Designing a minibinder against a Lactococcus FeS cluster biogenesis domain-containing protein

The site on this target mixes exposed hydrophobic side chains with charged residues and open loop backbone. A binder has to cover the greasy parts while giving the polar groups partners to replace the water they lose. The target is an FeS cluster biogenesis domain-containing protein from Lactococcus, possibly just one domain of it, and the binder is a helical protein of 89 residues. Computation, not experiment, underlies every structure and every effect on binding described here.

Target sequence: MKITFDDKILAKVADFSDADLVLDFDNTIGENGRPVEGCSIGTNYRLIAINKGTVPESFDTVIDSNFAPLHFKKYGQMFLTKDMTLSEDSVRRVQLKESGEVIDSNVQILDYRQV

Starting binder: NDEELEELTDDERFEPLERLLEKIEKYKEAQRERRRNGLPPSPATEEIIESNIRLFLRGLRRIRKLIRSEESKRRAQRMLEEVERIRRQ

The two are predicted to dock like this:
């Protein structure tokens, strides 16, 4: 599996080279970059930067990208495909797509690194 | 390729879809409540509903290629009919 970031997305994540990136769809990473109790299988995917070396064990698979590995929960794979793109549209929404089909039209990019 | 989905049990495949369906129903009820109060449907809520239906149908299409038992096939068909019923409401 691979997600290719367009130039606008690469610019948004450029500062995250010192982070680990997670792709979260069940809303289980809190604002402190740590797991929260319970889950809500999400309306939208979240691409989250967390402190390097702090990826929770439940994020047990990796999606390749043209920026950095994206840590992911295996059970969410049913919603994803082999080749995907992450891009920003003309109204500044972040879209996850495959072959022109939209998987998620409002992906959030979040910085949950701790100072 | 769907190799990671092949390692799941049928119950593990269906569970996320059932949770999505519950979420879709909840947001649809929120829109019906607005209608009962004389309000137009919330555009943000409508967008969430459509996004979740799209995700549900995508997941259902993927697992239908993998399920083999007649029980699981009937379960998948019932879930498809349920989401289509909810969409029309």

Each variant is made from, and compared with, the parent sequence, meaning the best design up to that point.

The first variant carries I63A, in helix 3 of the binder, where Ile63 rests against the target's Met78. It is predicted to outbind the parent sequence by a wide margin and becomes the new parent. Ala63 only grazes Met78, while the binder's Leu8 gains contact with that methionine and Leu17 loses it. The binder's Arg19 also forms a salt bridge to target Asp26. The branched isoleucine may have been crowding Met78, so that trimming it lets the surfaces settle together.

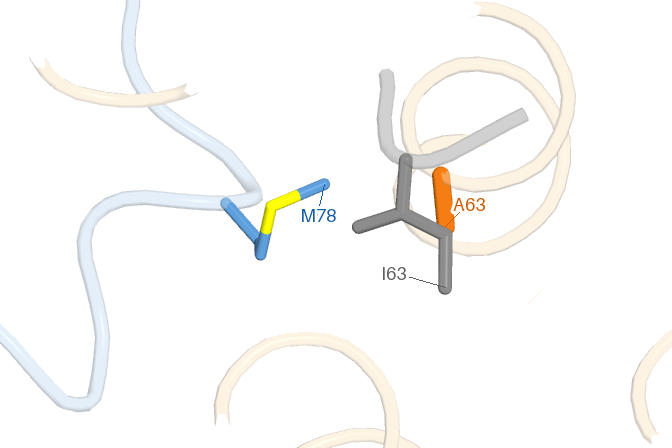
I63A beside target Met78, with the old side chain in gray, the new one in orange and the target in blue. Each close-up shows one of several predicted models, with close polar atoms joined by dashes; only those that persist from model to model count as bonds in the text.

E4D and R58Y come together. Glu4, in helix 1, brushes the target's Met1 and Gln77. Arg58, in helix 3, hydrogen-bonds to the backbone of target Phe79, forms salt bridges with Glu98 and Glu101, and lies against Ile103. The pair probably leaves the binder binding far less tightly, as the model finds no reliable placement for it. Tyrosine cannot replace arginine's positive charge, a plausible cause, although E4D may contribute.

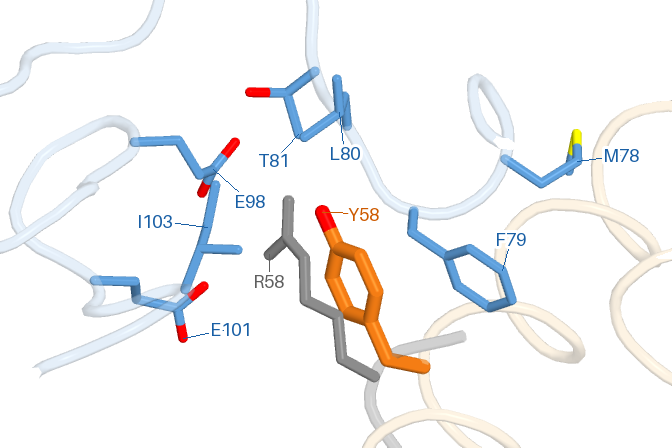
R58Y with target Phe79, Glu98, Glu101 and Ile103.

The next variant combines L5K and K23Y. Leu5, in helix 1, contacts the target's Gln77 and Met78, and Lys23, in helix 2, touches Gly42 and Thr43 and hydrogen-bonds to the Gly42 backbone. If both are applied, predicted binding drops sharply. The binder shifts, and Tyr23 lies along target Cys39, Ser40 and Ile41, bonding to the Cys39 backbone. Lys5 finds no lasting partner, and salt bridges to target Asp26 and Arg93 disappear. The new loop contacts seem not to repay these losses.

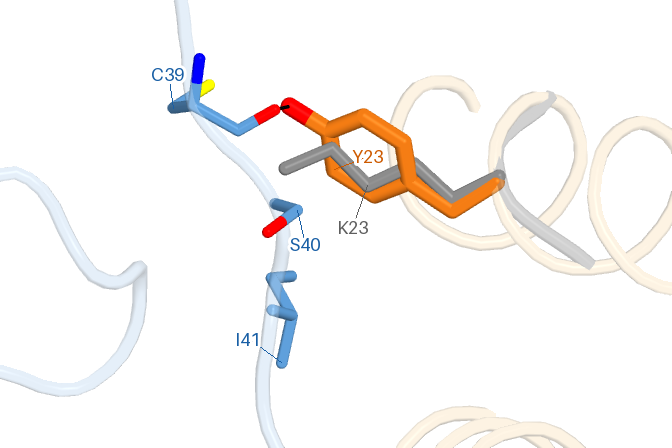
K23Y with target Cys39, Ser40 and Ile41, the old binder laid onto the new pose.

L20M alters a helix 2 leucine that sits against the target's Thr43 and Phe79. This variant is predicted to underperform the parent sequence badly and has no dependable docked structure. Methionine is also hydrophobic, so the position likely depends on leucine's compact, branched shape as well as its greasiness.

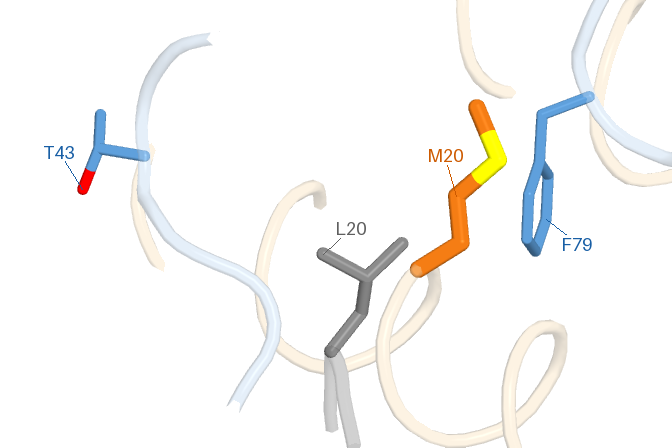
L20M with target Thr43 and Phe79.

E4L and R58V revisit the binder's Glu4, at the fringe near target Met1 and Gln77, and its Arg58, which links the Phe79 backbone to Glu98 and Glu101. Binding is expected to be much weaker, and no convincing complex emerges. Valine is short and offers neither charge nor side-chain hydrogen bonds, though its effect cannot be separated from that of E4L.

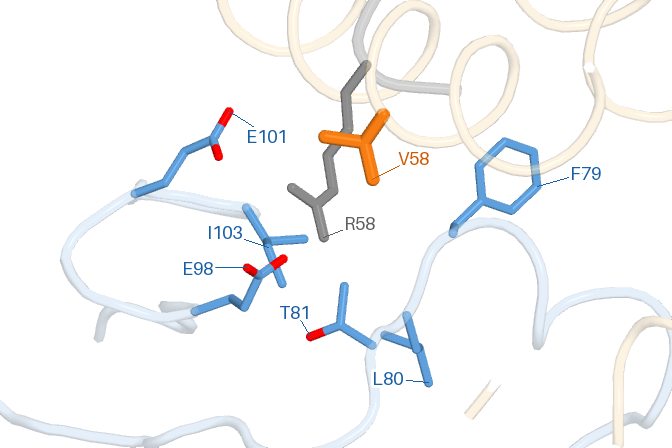
R58V with target Phe79, Glu98, Glu101 and Ile103.

R62V replaces a helix 3 arginine that leans on the target's Met78 and hydrogen-bonds to the backbone of Met78 and Leu80. With this mutation alone, computed binding falls steeply and the binder's position becomes uncertain. Arginine can donate hydrogen bonds to several carbonyls at the end of a target helix, and valine presumably leaves them unpartnered.

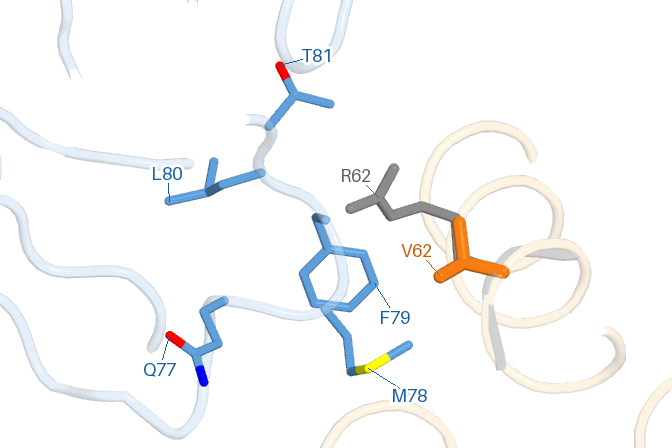
R62V with target Gln77 through Thr81, the variant laid onto the earlier pose.

E15R and P16A change neighbors in helix 2. Both old residues touch the target's Tyr75, and Pro16 also meets Phe79. The variant is predicted to underperform the parent sequence. The new residues keep those contacts and Ala16 adds Met78, but the binder shifts: its Leu55 trades Phe79 for Ile103, and its Arg61 loses a salt bridge to Glu101. A local gain may be costing helix 3 its fit.

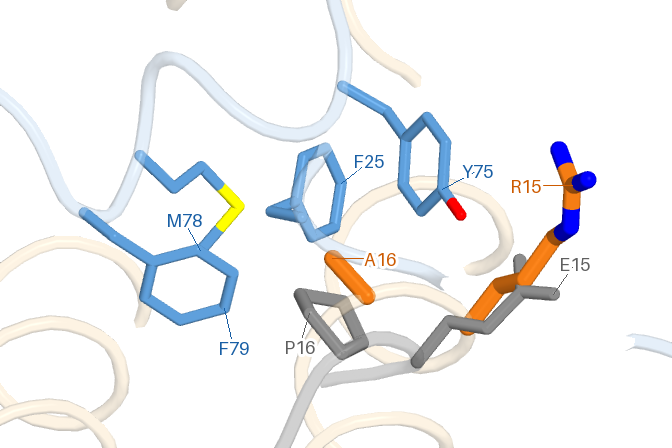
P16A and E15R with target Phe25, Tyr75, Met78 and Phe79.

Another variant pairs L5Y with G59L. The binder's Leu5 covers target Gln77 and Met78, while Gly59, in helix 3, lies just within reach of Met78 and Phe79. The pair probably leaves the binder binding far less tightly, with no trustworthy pose. Both mutations add bulk near Met78, so crowding by either is a reasonable guess.

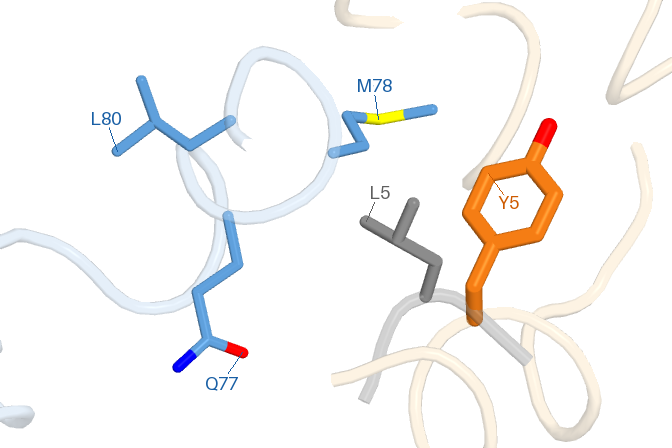
L5Y with target Gln77, Met78 and Leu80.

L8A and L20F change two binder leucines. Leu8, in the loop after helix 1, contacts the target's Lys74 and Met78, and Leu20 contacts Thr43 and Phe79. If both are applied, predicted binding goes down greatly and no clear docking remains. Alanine may uncover Met78, while phenylalanine, like methionine earlier, may be the wrong shape for position 20.

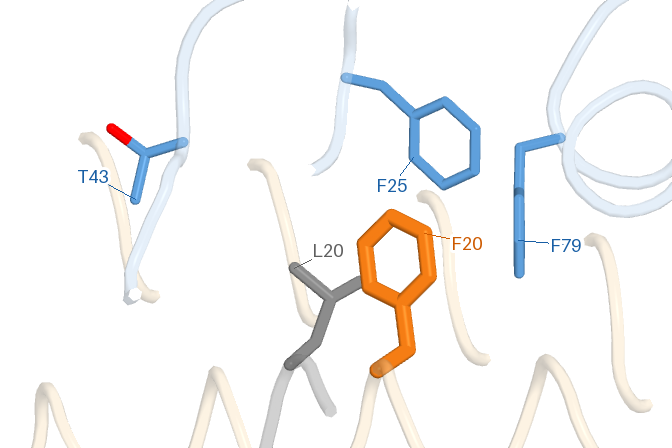
L20F with target Phe25, Thr43 and Phe79.

E12R comes with R58A. Glu12, in helix 2, forms a salt bridge with the target's Lys74, and Arg58 engages Glu98, Glu101 and the Phe79 backbone. The variant is predicted to fall far short of the parent sequence, and the model cannot place it with confidence. One mutation would set a positive charge against a lysine and the other removes one from two glutamates, so either could be responsible.

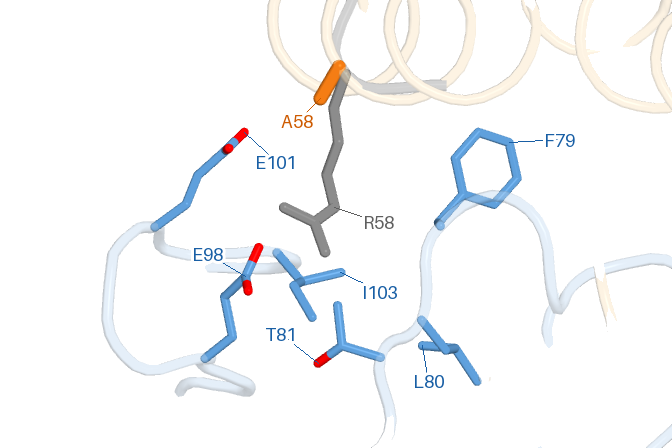
R58A with target Phe79, Glu98, Glu101 and Ile103, the variant laid onto the earlier pose.

L55D acts on a helix 3 leucine that presses against the target's Phe79. It probably leaves the binder binding much less tightly, and no well-defined complex results. Burying a carboxylate beside an aromatic ring would strip away its water without supplying a partner, while also giving up hydrophobic contact.

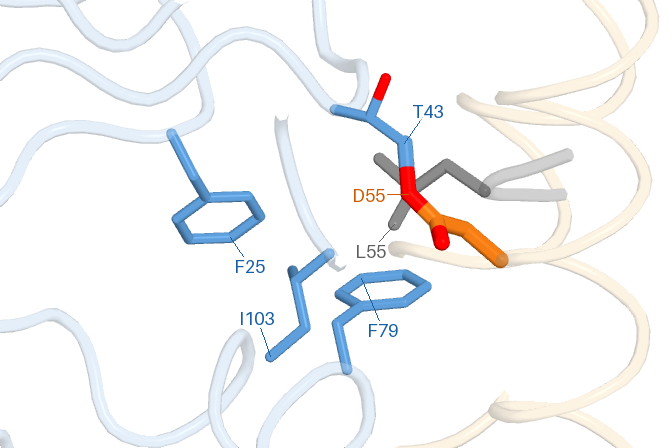
L55D with target Phe25, Thr43, Phe79 and Ile103.

L17F is combined with E47L. Leu17, in helix 2, also touches the target's Phe79, and Glu47, in helix 3, pairs with its Arg93. With both applied, modelled binding drops a long way and the binder has no settled position. The larger ring may not fit beside Phe79, or the missing salt bridge may matter.

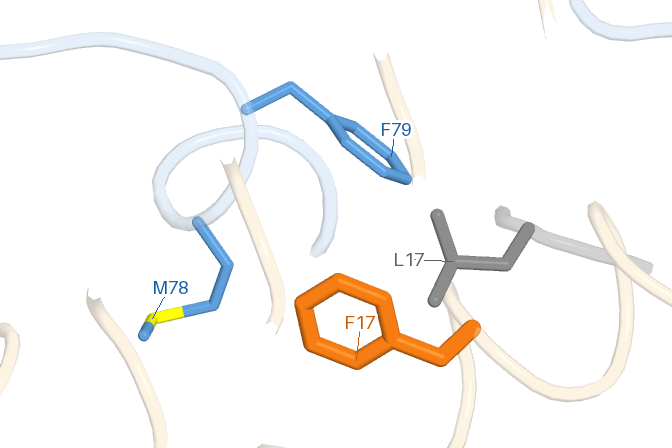
L17F with target Met78 and Phe79.

R13I and E15R both fall in helix 2, where Arg13 lies against the target's Met78 and Glu15 against its Tyr75. This variant is predicted to outbind the parent sequence by a large margin, and both mutations are carried forward. Ile13 keeps the Met78 contact, while Arg15 has no consistent partner. The binder shifts, its Asn1 and Glu4 gaining hydrogen bonds to target Gln77 and Thr61 respectively, and its Arg19 letting go of Asp26. Isoleucine plausibly suits a methionine better than a charged residue does, but neither mutation is tested alone.

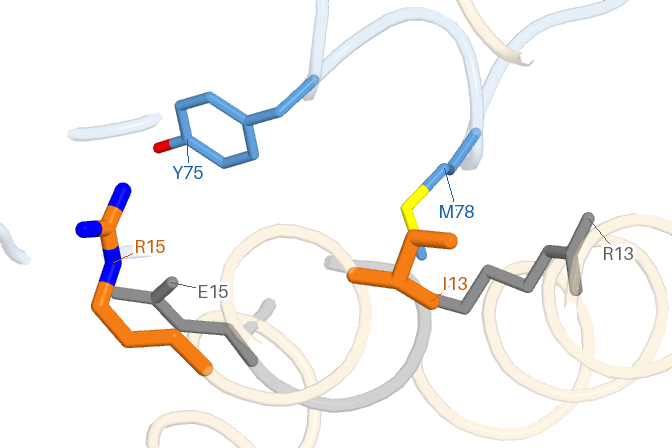
R13I and E15R with target Tyr75 and Met78.

R19I changes that helix 2 arginine, which now makes no regular contact with the target. The mutation probably leaves the binder binding far less tightly. Ile19 does reach target Phe25, Asp26 and Ile41, but the pose moves. The binder's Leu17 loses Met78, its Leu20 loses Ile41, and its Lys23 gives up a hydrogen bond to the Ile41 backbone. In this parent, the new contacts appear to come at the expense of existing ones.

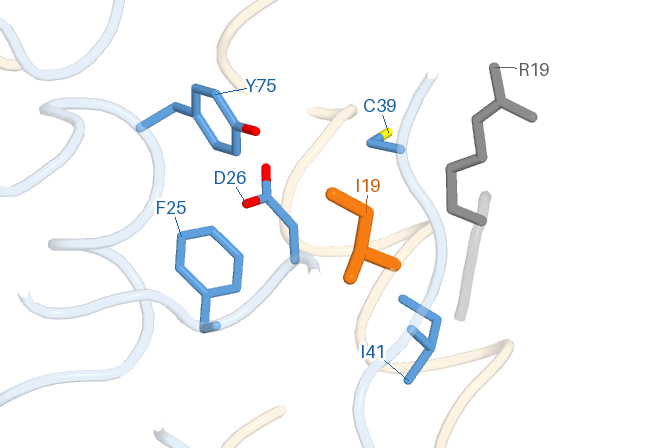
R19I with target Phe25, Asp26, Cys39, Ile41 and Tyr75.

P16G is paired with S51I. The binder's Pro16 sits on target Tyr75 and Phe79, while Ser51, in helix 3, has no stable contact. If both are applied, predicted binding goes up, and this variant becomes the parent sequence. Ile51 meets target Val102 and Ile103, whereas Gly16 only skims Tyr75, Met78 and Phe79. The binder's Arg15 now touches Tyr75, though its Leu20 and Lys23 leave Ile41. The added hydrophobic patch may help, as may the room glycine leaves, but their shares are unknown.

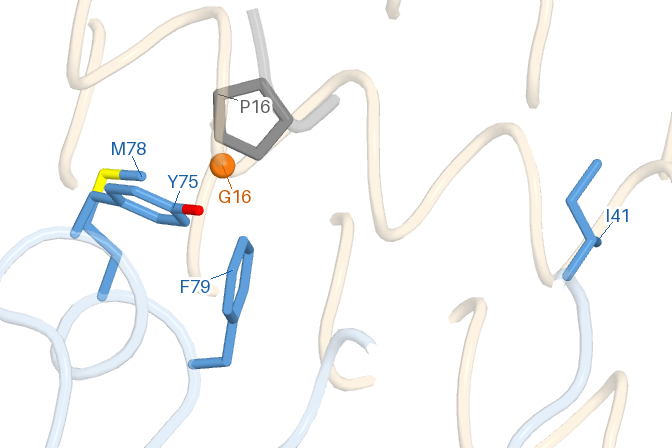
P16G with target Ile41, Tyr75, Met78 and Phe79.

G16R and R54F follow. The binder's Gly16 is close to target Tyr75, Met78 and Phe79. Its Arg54, in helix 3, forms salt bridges with Glu98 and Glu101 and hydrogen-bonds to the Val102 backbone. The variant is predicted to underperform the parent sequence severely and yields no credible pose. Arginine may be too large for position 16, and phenylalanine can make none of Arg54's polar bonds.

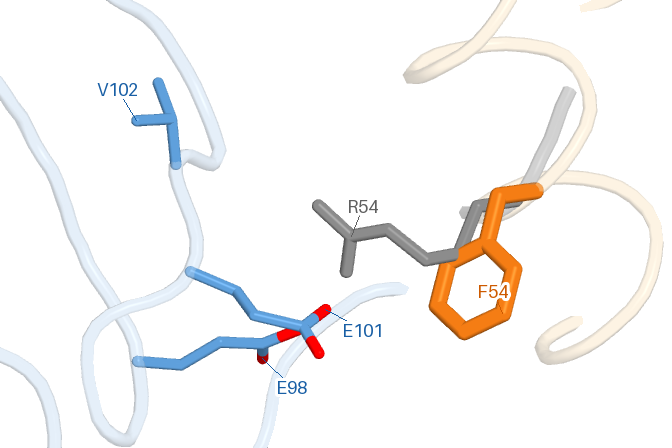
R54F with target Glu98, Glu101 and Val102, the variant laid onto the earlier pose.

R19I returns, this time with E47R. In the current parent, Arg19 again forms a salt bridge with the target's Asp26, and Glu47 has no persistent partner. The pair probably leaves the binder binding more tightly, and both mutations are kept. Ile19 nestles against target Phe25, Asp26 and Tyr75, and the binder's Leu20 gains Phe25. Arg47 makes no steady contact, so the contacts do not explain any part it plays. R19I may fit here because Leu20 and Lys23 have already left Ile41, but both the parent and the accompanying mutation differ from the earlier attempt.

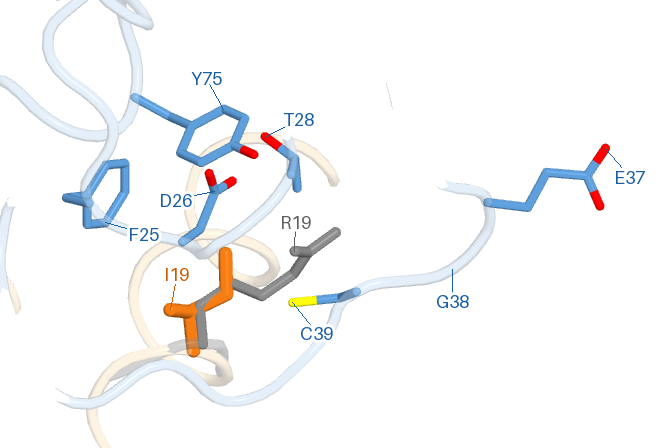
R19I with target Phe25, Asp26, Tyr75 and nearby residues.

This last variant is the best overall, with a confidently modelled interface and predicted binding far above that of the starting design. It carries R13I, E15R, P16G, R19I, E47R, S51I and I63A.

Final binder: NDEELEELTDDEIFRGLEILLEKIEKYKEAQRERRRNGLPPSPATERIIEINIRLFLRGLRRARKLIRSEESKRRAQRMLEEVERIRRQ

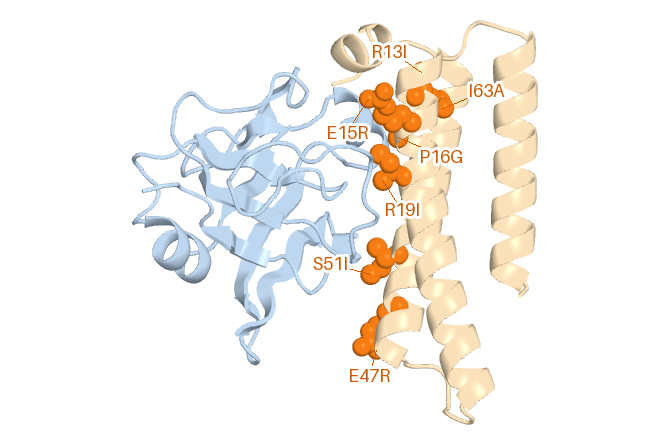
The final complex, with the target in pale blue, the binder in pale orange and side chains that differ from the start as orange spheres.

For this target, the predictions favor closely fitted aliphatic side chains around Met78 and Phe79. Binder Leu5, Leu8 and Ile13 cover the methionine, and Leu17, Leu20 and Leu55 surround the phenylalanine. Single mutations support leucine over methionine at 20, leucine over aspartate at 55, and alanine over isoleucine at 63. Glycine at 16 and Ile51, which reaches target Val102 and Ile103, are favored as a pair. Ile19 can extend the cover to target Phe25 and Tyr75, but its value depends on the rest of the sequence.

Along the polar edge, the predictions favor arginines on helix 3. Arg62 bonds to the target backbone around Met78, Arg58 to the Phe79 backbone and Glu98, and Arg54 to Glu98, Glu101 and the Val102 backbone. The evidence is cleanest for Arg62, since the other two are only ever changed alongside a second mutation. The changes to avoid are removing these arginines, burying a charge against Phe79, adding bulk around Met78 and Phe79, and gaining a local contact that pulls the rest of the binder out of place.